# Computed substitutions in a minibinder against a bacterial glutaredoxin

## Sequences and site

The target is a bacterial glutaredoxin, possibly one domain of a longer protein: MRLILYSKPGCHLCEGLQEKLEQIQNLSFELEIRDITTREDWFAAYEYEVPVLFLSNHRGEEEKEASEKPLPRPSPRASVQQLEQMLRKYLAN

The binder is an 89-residue minibinder, and its starting sequence is: EEIEFDFEEDFEEILEELRRRRLRRRLFIFRNSRGDTLKIVIRPFDGDIEVQMFYRINGRSKFYDGYDEEIIERLLRRARLYARIIRRQ

Backbone model:
């Protein structure tokens, strides 16, 4: 299972979310960081939305939008525990 | 909204507008003929707002973001100043 974070350099909201995600220890997932400034399609889609989270059920590294599920935008105040609880709900589904 | 939208509203008025209109976000973009740019995204969360601001003025670019009330007030003051600079040119 892979968690995808769309981000950009200098985005403190993005960096804060990434740091919290990296601290989660009671869930098994890979974390993929996508810098939207490196691809025009990501920039066009997420320039005004970052940070954006997706959950991917495929471990084959295939980029298929149908296999990617958008996650709710976390509160900037969310704790590591609150993020873990949110992710646990989406893993169970 | 357009350049004519005035940032003289305080934090509470911005929050009230977002709640009243049920907006997921508010986006402001200011540009002039020289390519100076100010972009501001304001989003509600948990009864507060978060702000992301990008500007490029005289070739210098900067990005700011935050959700603390003190930081937001500072960012909105900067946005008002930069919007005036961009509009005069």
């Amino acid at each position: 299972m892979r968690l995808i974070l769309y981000s950009k350099p200098g985005c403190h909201l993005c960096e804060g979310l990434q740091e919290k995600l990296e601290q989660i220890q009671n869930l098994s997932f890979e974390l993929e960081i996508r810098d939207i400034t490196t691809r025009e399609d990501w920039f066009a889609a997420y320039e005004y939305e970052v940070p954006v989270l997706f959950l991917s059920n495929h471990r084959g590294e295939e980029e298929k939008e149908a296999s990617e599920k958008p996650l709710p935008r976390p509160s900037p105040r969310a704790s590591v525990q609150q993020l873990e609880q949110m992710l646990r709900k989406y893993l169970a589904n | 909204e357009e350049i004519e939208f005035d940032f003289e509203e305080d934090f509470e008025e911005i929050l009230e507008e977002l709640r009243r209109r049920r907006l997921r976000r508010r986006l402001f973009i200011f540009r002039n003929s020289r390519g100076d740019t100010l972009k501001i995204v304001i989003r509600p969360f948990d009864g507060d707002i978060e702000v992301q601001m990008f500007y490029r003025i005289n070739g210098r670019s900067k990005f700011y973001d935050g959700y603390d009330e003190e930081i937001i007030e500072r960012l909105l003051r900067r946005a008002r100043l930069y919007a005036r600079i961009i509009r005069r040119q």

Glutaredoxins are small redox enzymes, and C11 of this target lies in the C-x-x-C motif typical of the family. Everything below, structures and outcomes alike, was computed by a structure prediction model; binding was never measured.

The modelled site combines several surfaces. Target residues K8, G10, C11, H12 and L13 form one side. A second stretch, E47 to P51, offers the aromatic ring of Y48 between two acidic residues. A third, R73 to R77, has a basic residue at each end and P74, S75 and P76 between them.

The starting binder meets this site mainly with its strands. Binder F63, D65 and Y67 on strand 5 face the region from K8 to L13, with Y67 also reaching P76 and R77. Binder L27, K39 and V41 pack on Y48. R43 and R25 pair with E49, while F45, D48 and E50 face the stretch from R73 to R77. Each candidate below is compared with the baseline, the best design so far.

## D65Y

The first candidate carries the single substitution D65Y on strand 5, and the modelled interaction gets weaker. In the baseline, D65 packs on target C11, H12 and L13, and its side chain hydrogen-bonds to H12 and to the backbone of H12 and L13. The tyrosine has no reliably predicted placement, so its own contacts cannot be read. A likely reason is that tyrosine, larger and uncharged, cannot replace the compact, acidic aspartate. The starting design remains the baseline.

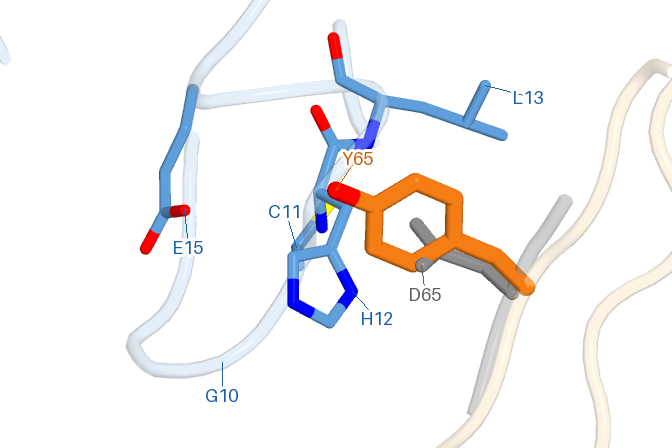
Close-up of D65Y laid onto the baseline pose, with the old side chain gray, the new one orange and target residues G10, C11, H12, L13 and E15 blue. Each close-up shows one of several predicted models, with close polar atoms joined by dashes; the text counts only contacts that most of the models share.

## F5I/G47D/Q52M/F63Y

This candidate joins F5I on strand 1, G47D in a loop, Q52M on strand 4 and F63Y on strand 5. The modelled interaction gets stronger, and all four substitutions are carried forward. Positions 5 and 47 have no lasting target contact before or after. Q52 had packed on L13 and bonded to the backbone of V50; M52 has only light contact with L13, E47, Y48 and V50. Y63 keeps the packing of F63 on K8, G10 and C11.

Around target Y48, binder F54 now packs and K39 forms a hydrogen bond, while L27 loses its packing and K39 its salt bridge with E47. Greasier methionine may suit the surroundings of Y48 better than polar glutamine, but the gain belongs to the set and cannot be divided.

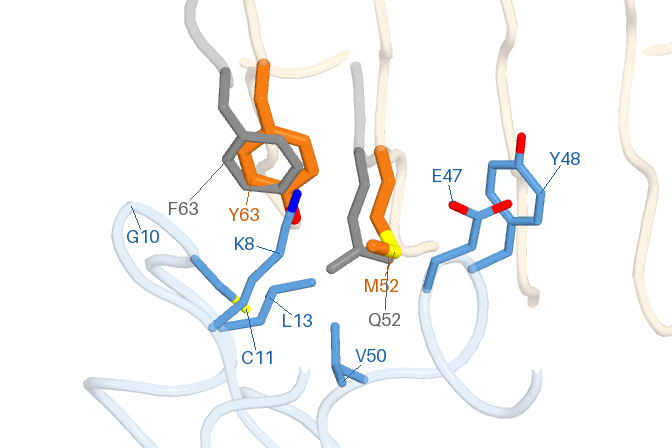
Close-up of F63Y and Q52M, with target residues K8, G10, C11, L13, E47, Y48 and V50.

## Y67H

Y67H, a lone substitution on strand 5, makes the modelled interaction stronger and joins the baseline. Y67 packed on target L13, P76 and R77; H67 keeps L13 and P76 but gives up R77. Nearby, binder D47 now packs on R77, hydrogen-bonds to S75 and makes a further hydrogen bond to R77 through its own backbone. Perhaps the smaller histidine leaves room for D47 to approach, trading one contact with R77 for several.

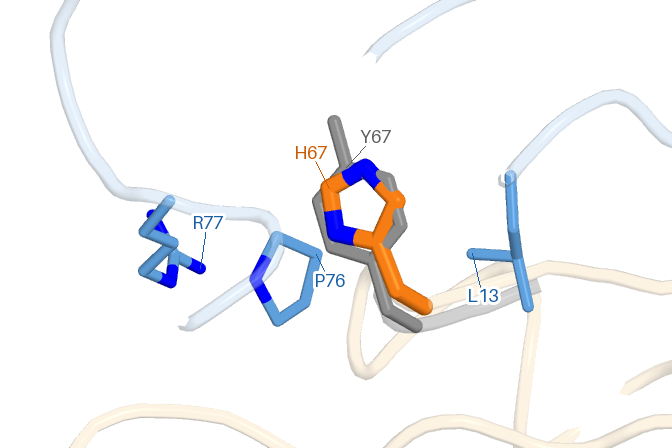
Close-up of Y67H, with target residues L13, P76 and R77.

## R25Y/F45I/D47A/Y63Q

Four substitutions are made together here: R25Y and D47A in loops, F45I on strand 3 and Y63Q on strand 5. The modelled interaction gets much weaker, and none is kept. R25 has no lasting contact in this baseline, but the other three do: F45 packs along R73 to P76, D47 holds S75 and R77, and Y63 covers K8, G10 and C11. The new side chains are not placed with confidence. Losing two aromatic rings and an acidic group could plausibly explain the drop, though no single change can be blamed.

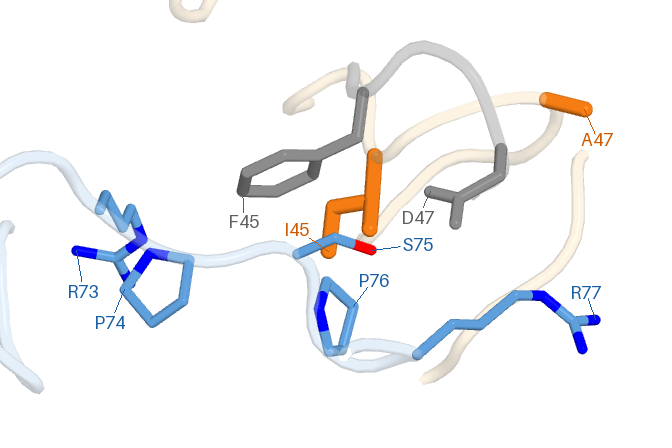
Close-up of F45I and D47A laid onto the baseline pose, with target residues R73, P74, S75, P76 and R77.

## S33R

With S33R, in a loop, the modelled interaction is essentially unchanged, and the baseline stands. Neither the small serine nor the long, charged arginine has a lasting target contact. That fits a position outside the interface.

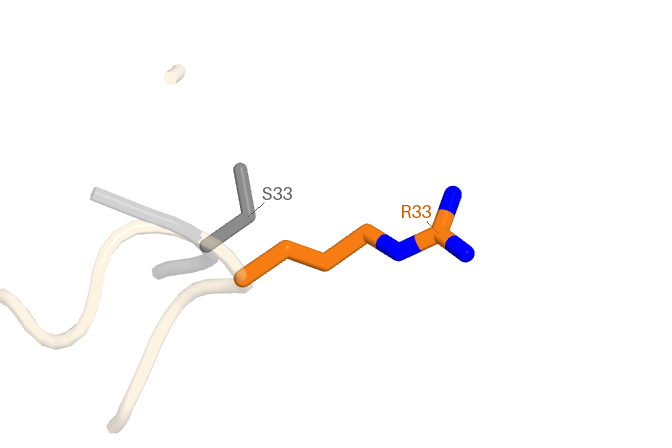
Close-up of S33R, where no target residue is near enough to be drawn.

## D68G

Replacing the loop aspartate with glycine, D68G, makes the modelled interaction stronger, and the substitution is carried forward. Position 68 grazes target R77 both before and after, so its direct contact does not explain the gain. Elsewhere, binder L27 packs on Y48 again, and the R43 side chain gains a hydrogen bond to the backbone of E49. Glycine's lack of a side chain may let the loop settle differently, but this is only a tentative reading.

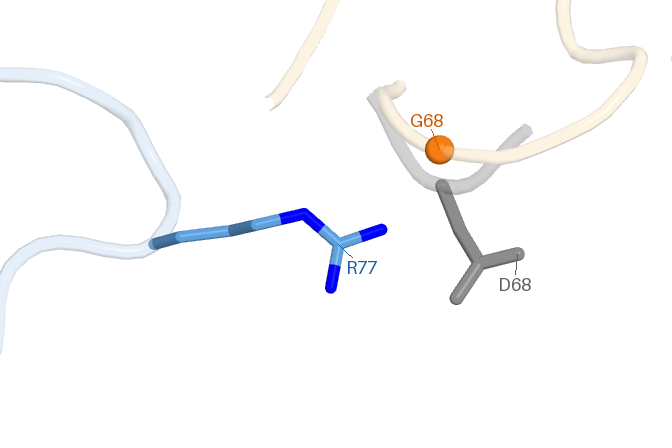
Close-up of D68G, with target residue R77.

## P44E/D47G/M52K/Y63V

This candidate combines P44E on strand 3, D47G in the loop, M52K on strand 4 and Y63V on strand 5. The result is a much weaker modelled interaction, and the baseline is kept. P44 has no lasting target contact, whereas D47 engages S75 and R77, M52 packs on Y48, and Y63 packs on K8, G10 and C11. None of the replacements has a dependable modelled position. The set removes an acidic group and an aromatic ring and puts a charge where methionine had packed, any of which might contribute.

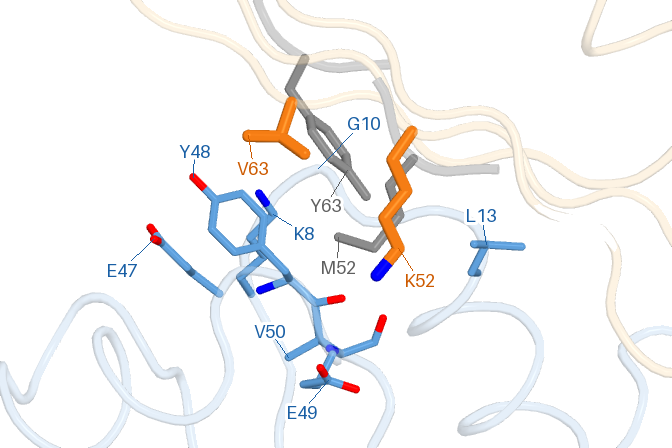
Close-up of Y63V and M52K laid onto the baseline pose, with target residues K8, G10, L13, E47, Y48, E49 and V50.

## D48N

D48N changes one residue on strand 4 and leaves the modelled interaction much weaker, so the aspartate stays. D48 packs on target P76 and R77 and forms a salt bridge with R77. Asparagine is almost the same size but uncharged, which points to the lost negative charge as the likely cause. Its predicted placement is too uncertain to show what replaces the salt bridge.

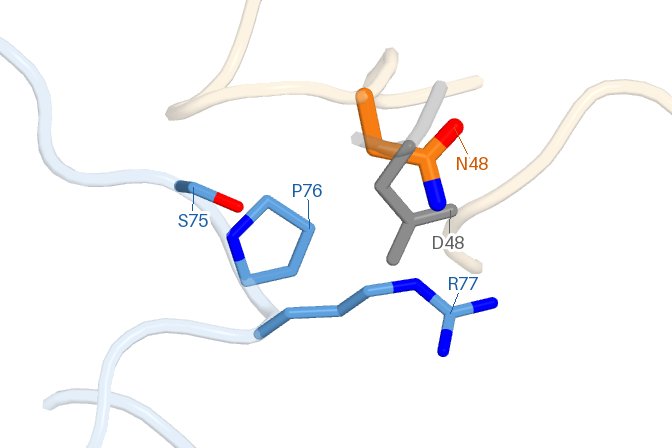
Close-up of D48N laid onto the baseline pose, with target residues S75, P76 and R77.

## D47G/F54S/Y63E/H67Y

D47G, F54S, Y63E and H67Y are introduced together, and the modelled interaction gets much weaker. Nothing is carried forward. In the baseline, D47 holds S75 and R77, F54 packs on Y48, Y63 lies against K8, G10 and C11, and H67 packs on L13 and P76. No confident placement exists for the new residues. Two aromatic rings on the Y48 and C11 sides are lost, a plausible source of trouble, but the shares of the four changes remain unknown.

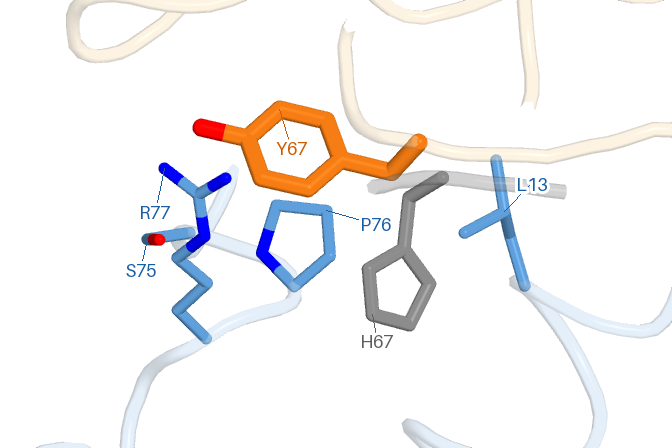
Close-up of H67Y, with target residues L13, S75, P76 and R77.

## G68A

G68A adds a single methyl group to the loop glycine, yet the modelled interaction gets much weaker and glycine is retained. Alanine, like glycine, only brushes R77. The one recorded loss is the hydrogen bond from the R43 side chain to the backbone of E49, which hardly accounts for so large an effect. The loop may favor having no side chain here, since aspartate was also weaker than glycine, but the contacts do not settle it.

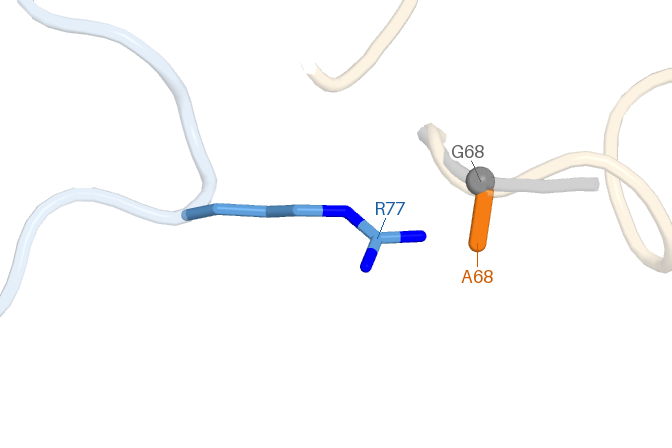
Close-up of G68A, with target residue R77.

## D48Y

At D48Y the modelled interaction again gets much weaker, and the baseline does not move. Y48 of the binder packs on target S75, P76 and R77, so contact is not lacking; what disappears is the salt bridge with R77. Binder F45 also loses its packing on P74 and S75, and R43 its bond to the backbone of E49. Tyrosine's bulk and missing charge probably both count against it.

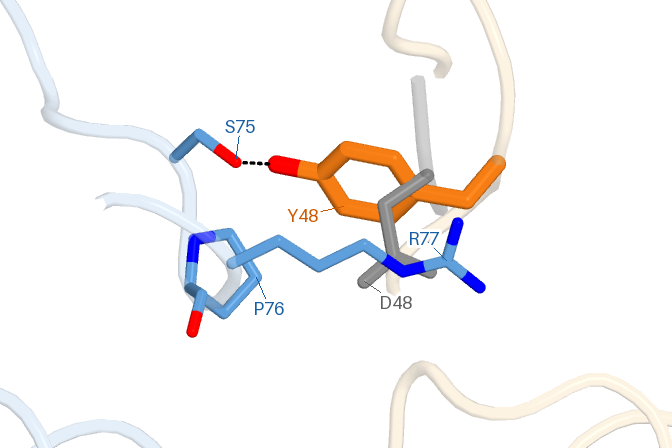
Close-up of D48Y, with target residues S75, P76 and R77.

## D48R

D48R reverses the charge at the same strand 4 position, and the modelled interaction becomes much weaker; D48 is kept. An arginine here would face target R77 with like charge instead of the opposite charge that formed the salt bridge. Repulsion is the simplest inference, although the new side chain is not confidently placed.

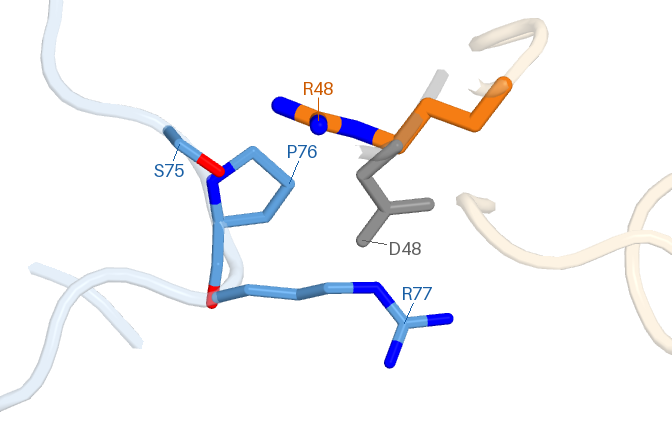
Close-up of D48R laid onto the baseline pose, with target residues S75, P76 and R77.

## F45N

For F45N, on strand 3, the modelled interaction is much weaker, and phenylalanine remains. F45 packs across target R73, P74, S75 and P76. Asparagine is smaller and polar, so it probably cannot cover this proline-containing surface as the aromatic ring does. Its predicted pose is uncertain.

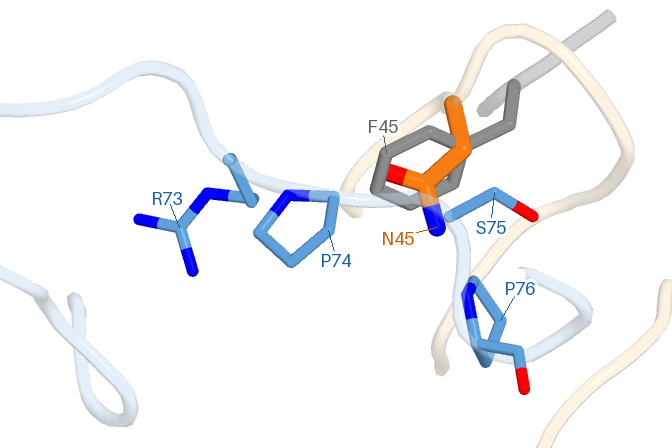
Close-up of F45N laid onto the baseline pose, with target residues R73, P74, S75 and P76.

## E50W

E50W, on strand 4, gives a much weaker modelled interaction and is not adopted. E50 packs on target L13 and P76, and tryptophan might seem suited to such neighbors. Its much greater size may be more than the space allows, but without a trustworthy placement that remains a guess.

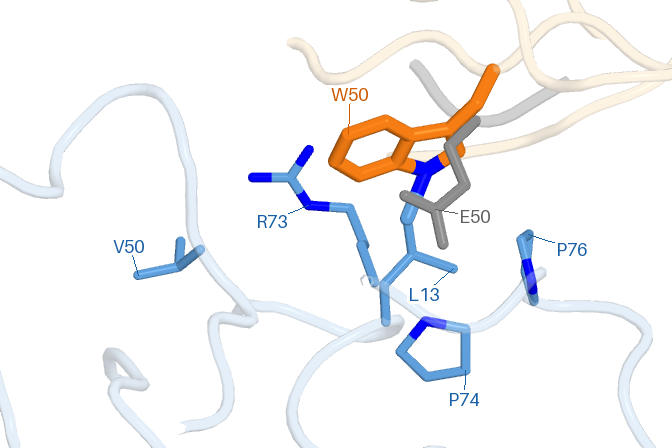
Close-up of E50W, with target residues L13, V50, R73, P74 and P76.

## M52E

The M52E candidate, a single change on strand 4, has a much weaker modelled interaction, so M52 stays. Methionine packs on target Y48, while glutamate only skims it. Binder L27 and F54 also stop packing on Y48, and R43 loses its bond to the backbone of E49. A charged side chain is a poor substitute for a greasy one against this ring, and the acidic E47 nearby may add repulsion.

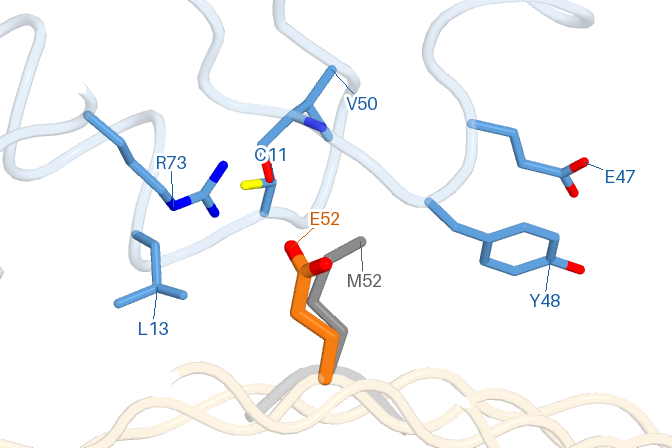
Close-up of M52E, with target residues C11, L13, E47, Y48, V50 and R73.

## R25M/F45K/D48N/V51I

This candidate brings together R25M in a loop, F45K on strand 3, and D48N and V51I on strand 4. The modelled interaction gets much weaker, and the baseline is unchanged. R25 forms a salt bridge with E49, F45 packs along R73 to P76, D48 pairs with R77, and V51 merely grazes L13. The replacements lack a confident pose. D48N alone already gave a large loss, so it may suffice here; what the others add is unresolved.

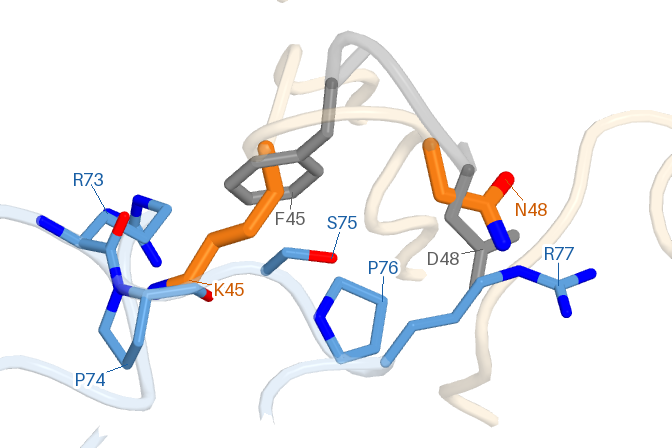
Close-up of F45K and D48N laid onto the baseline pose, with target residues R73, P74, S75, P76 and R77.

## The final design

The best design is the starting binder with F5I/G47D/Q52M/F63Y/Y67H/D68G. Its interaction is predicted to be much stronger than that of the start, and its modelled interface is confident. Its sequence is: EEIEIDFEEDFEEILEELRRRRLRRRLFIFRNSRGDTLKIVIRPFDDDIEVMMFYRINGRSKYYDGHGEEIIERLLRRARLYARIIRRQ

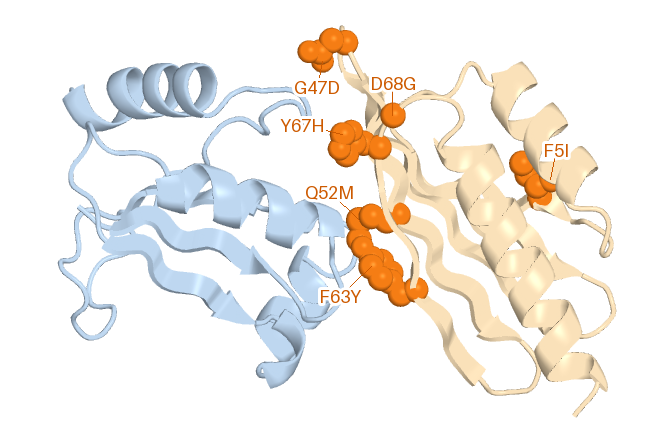
The whole final complex, with the target pale blue, the binder pale orange and the side chains that differ from the start shown as orange spheres.

## What this target wants from a binder

The clearest preference in the predictions is for aspartate at binder position 48, opposite target R77. Neutral, aromatic and positively charged replacements each gave a large loss on their own. Aspartate at 65 is also favored, where it packs on C11, H12 and L13 and hydrogen-bonds to H12 and the nearby backbone; only tyrosine was tried instead.

Against R73 to P76, the predictions favor phenylalanine at 45. Asparagine failed to match it alone, while isoleucine and lysine were tried only within weaker sets. Near Y48, methionine at 52 looks better than a charged residue: glutamate was much weaker alone, and lysine within a set. F54 packs on the same ring, but its replacement was never isolated.

On the side of K8, G10 and C11, an aromatic residue at 63 is the cautious choice, since glutamine, valine and glutamate appeared only in weaker combinations. Histidine at 67 is favored over tyrosine, and aspartate at 47 then reaches S75 and R77, though its own contribution was not separated. Glutamate at 50 is preferred to tryptophan. Glycine at 68 is favored over aspartate and alanine for reasons the contacts leave open.

What to avoid, on these predictions, is losing the negative charge facing R77, placing charge against Y48, or giving up the aromatic cover over R73 to P76. L27, K39, V41 and R43 also contribute contacts, but they were never varied, so their preferences remain untested.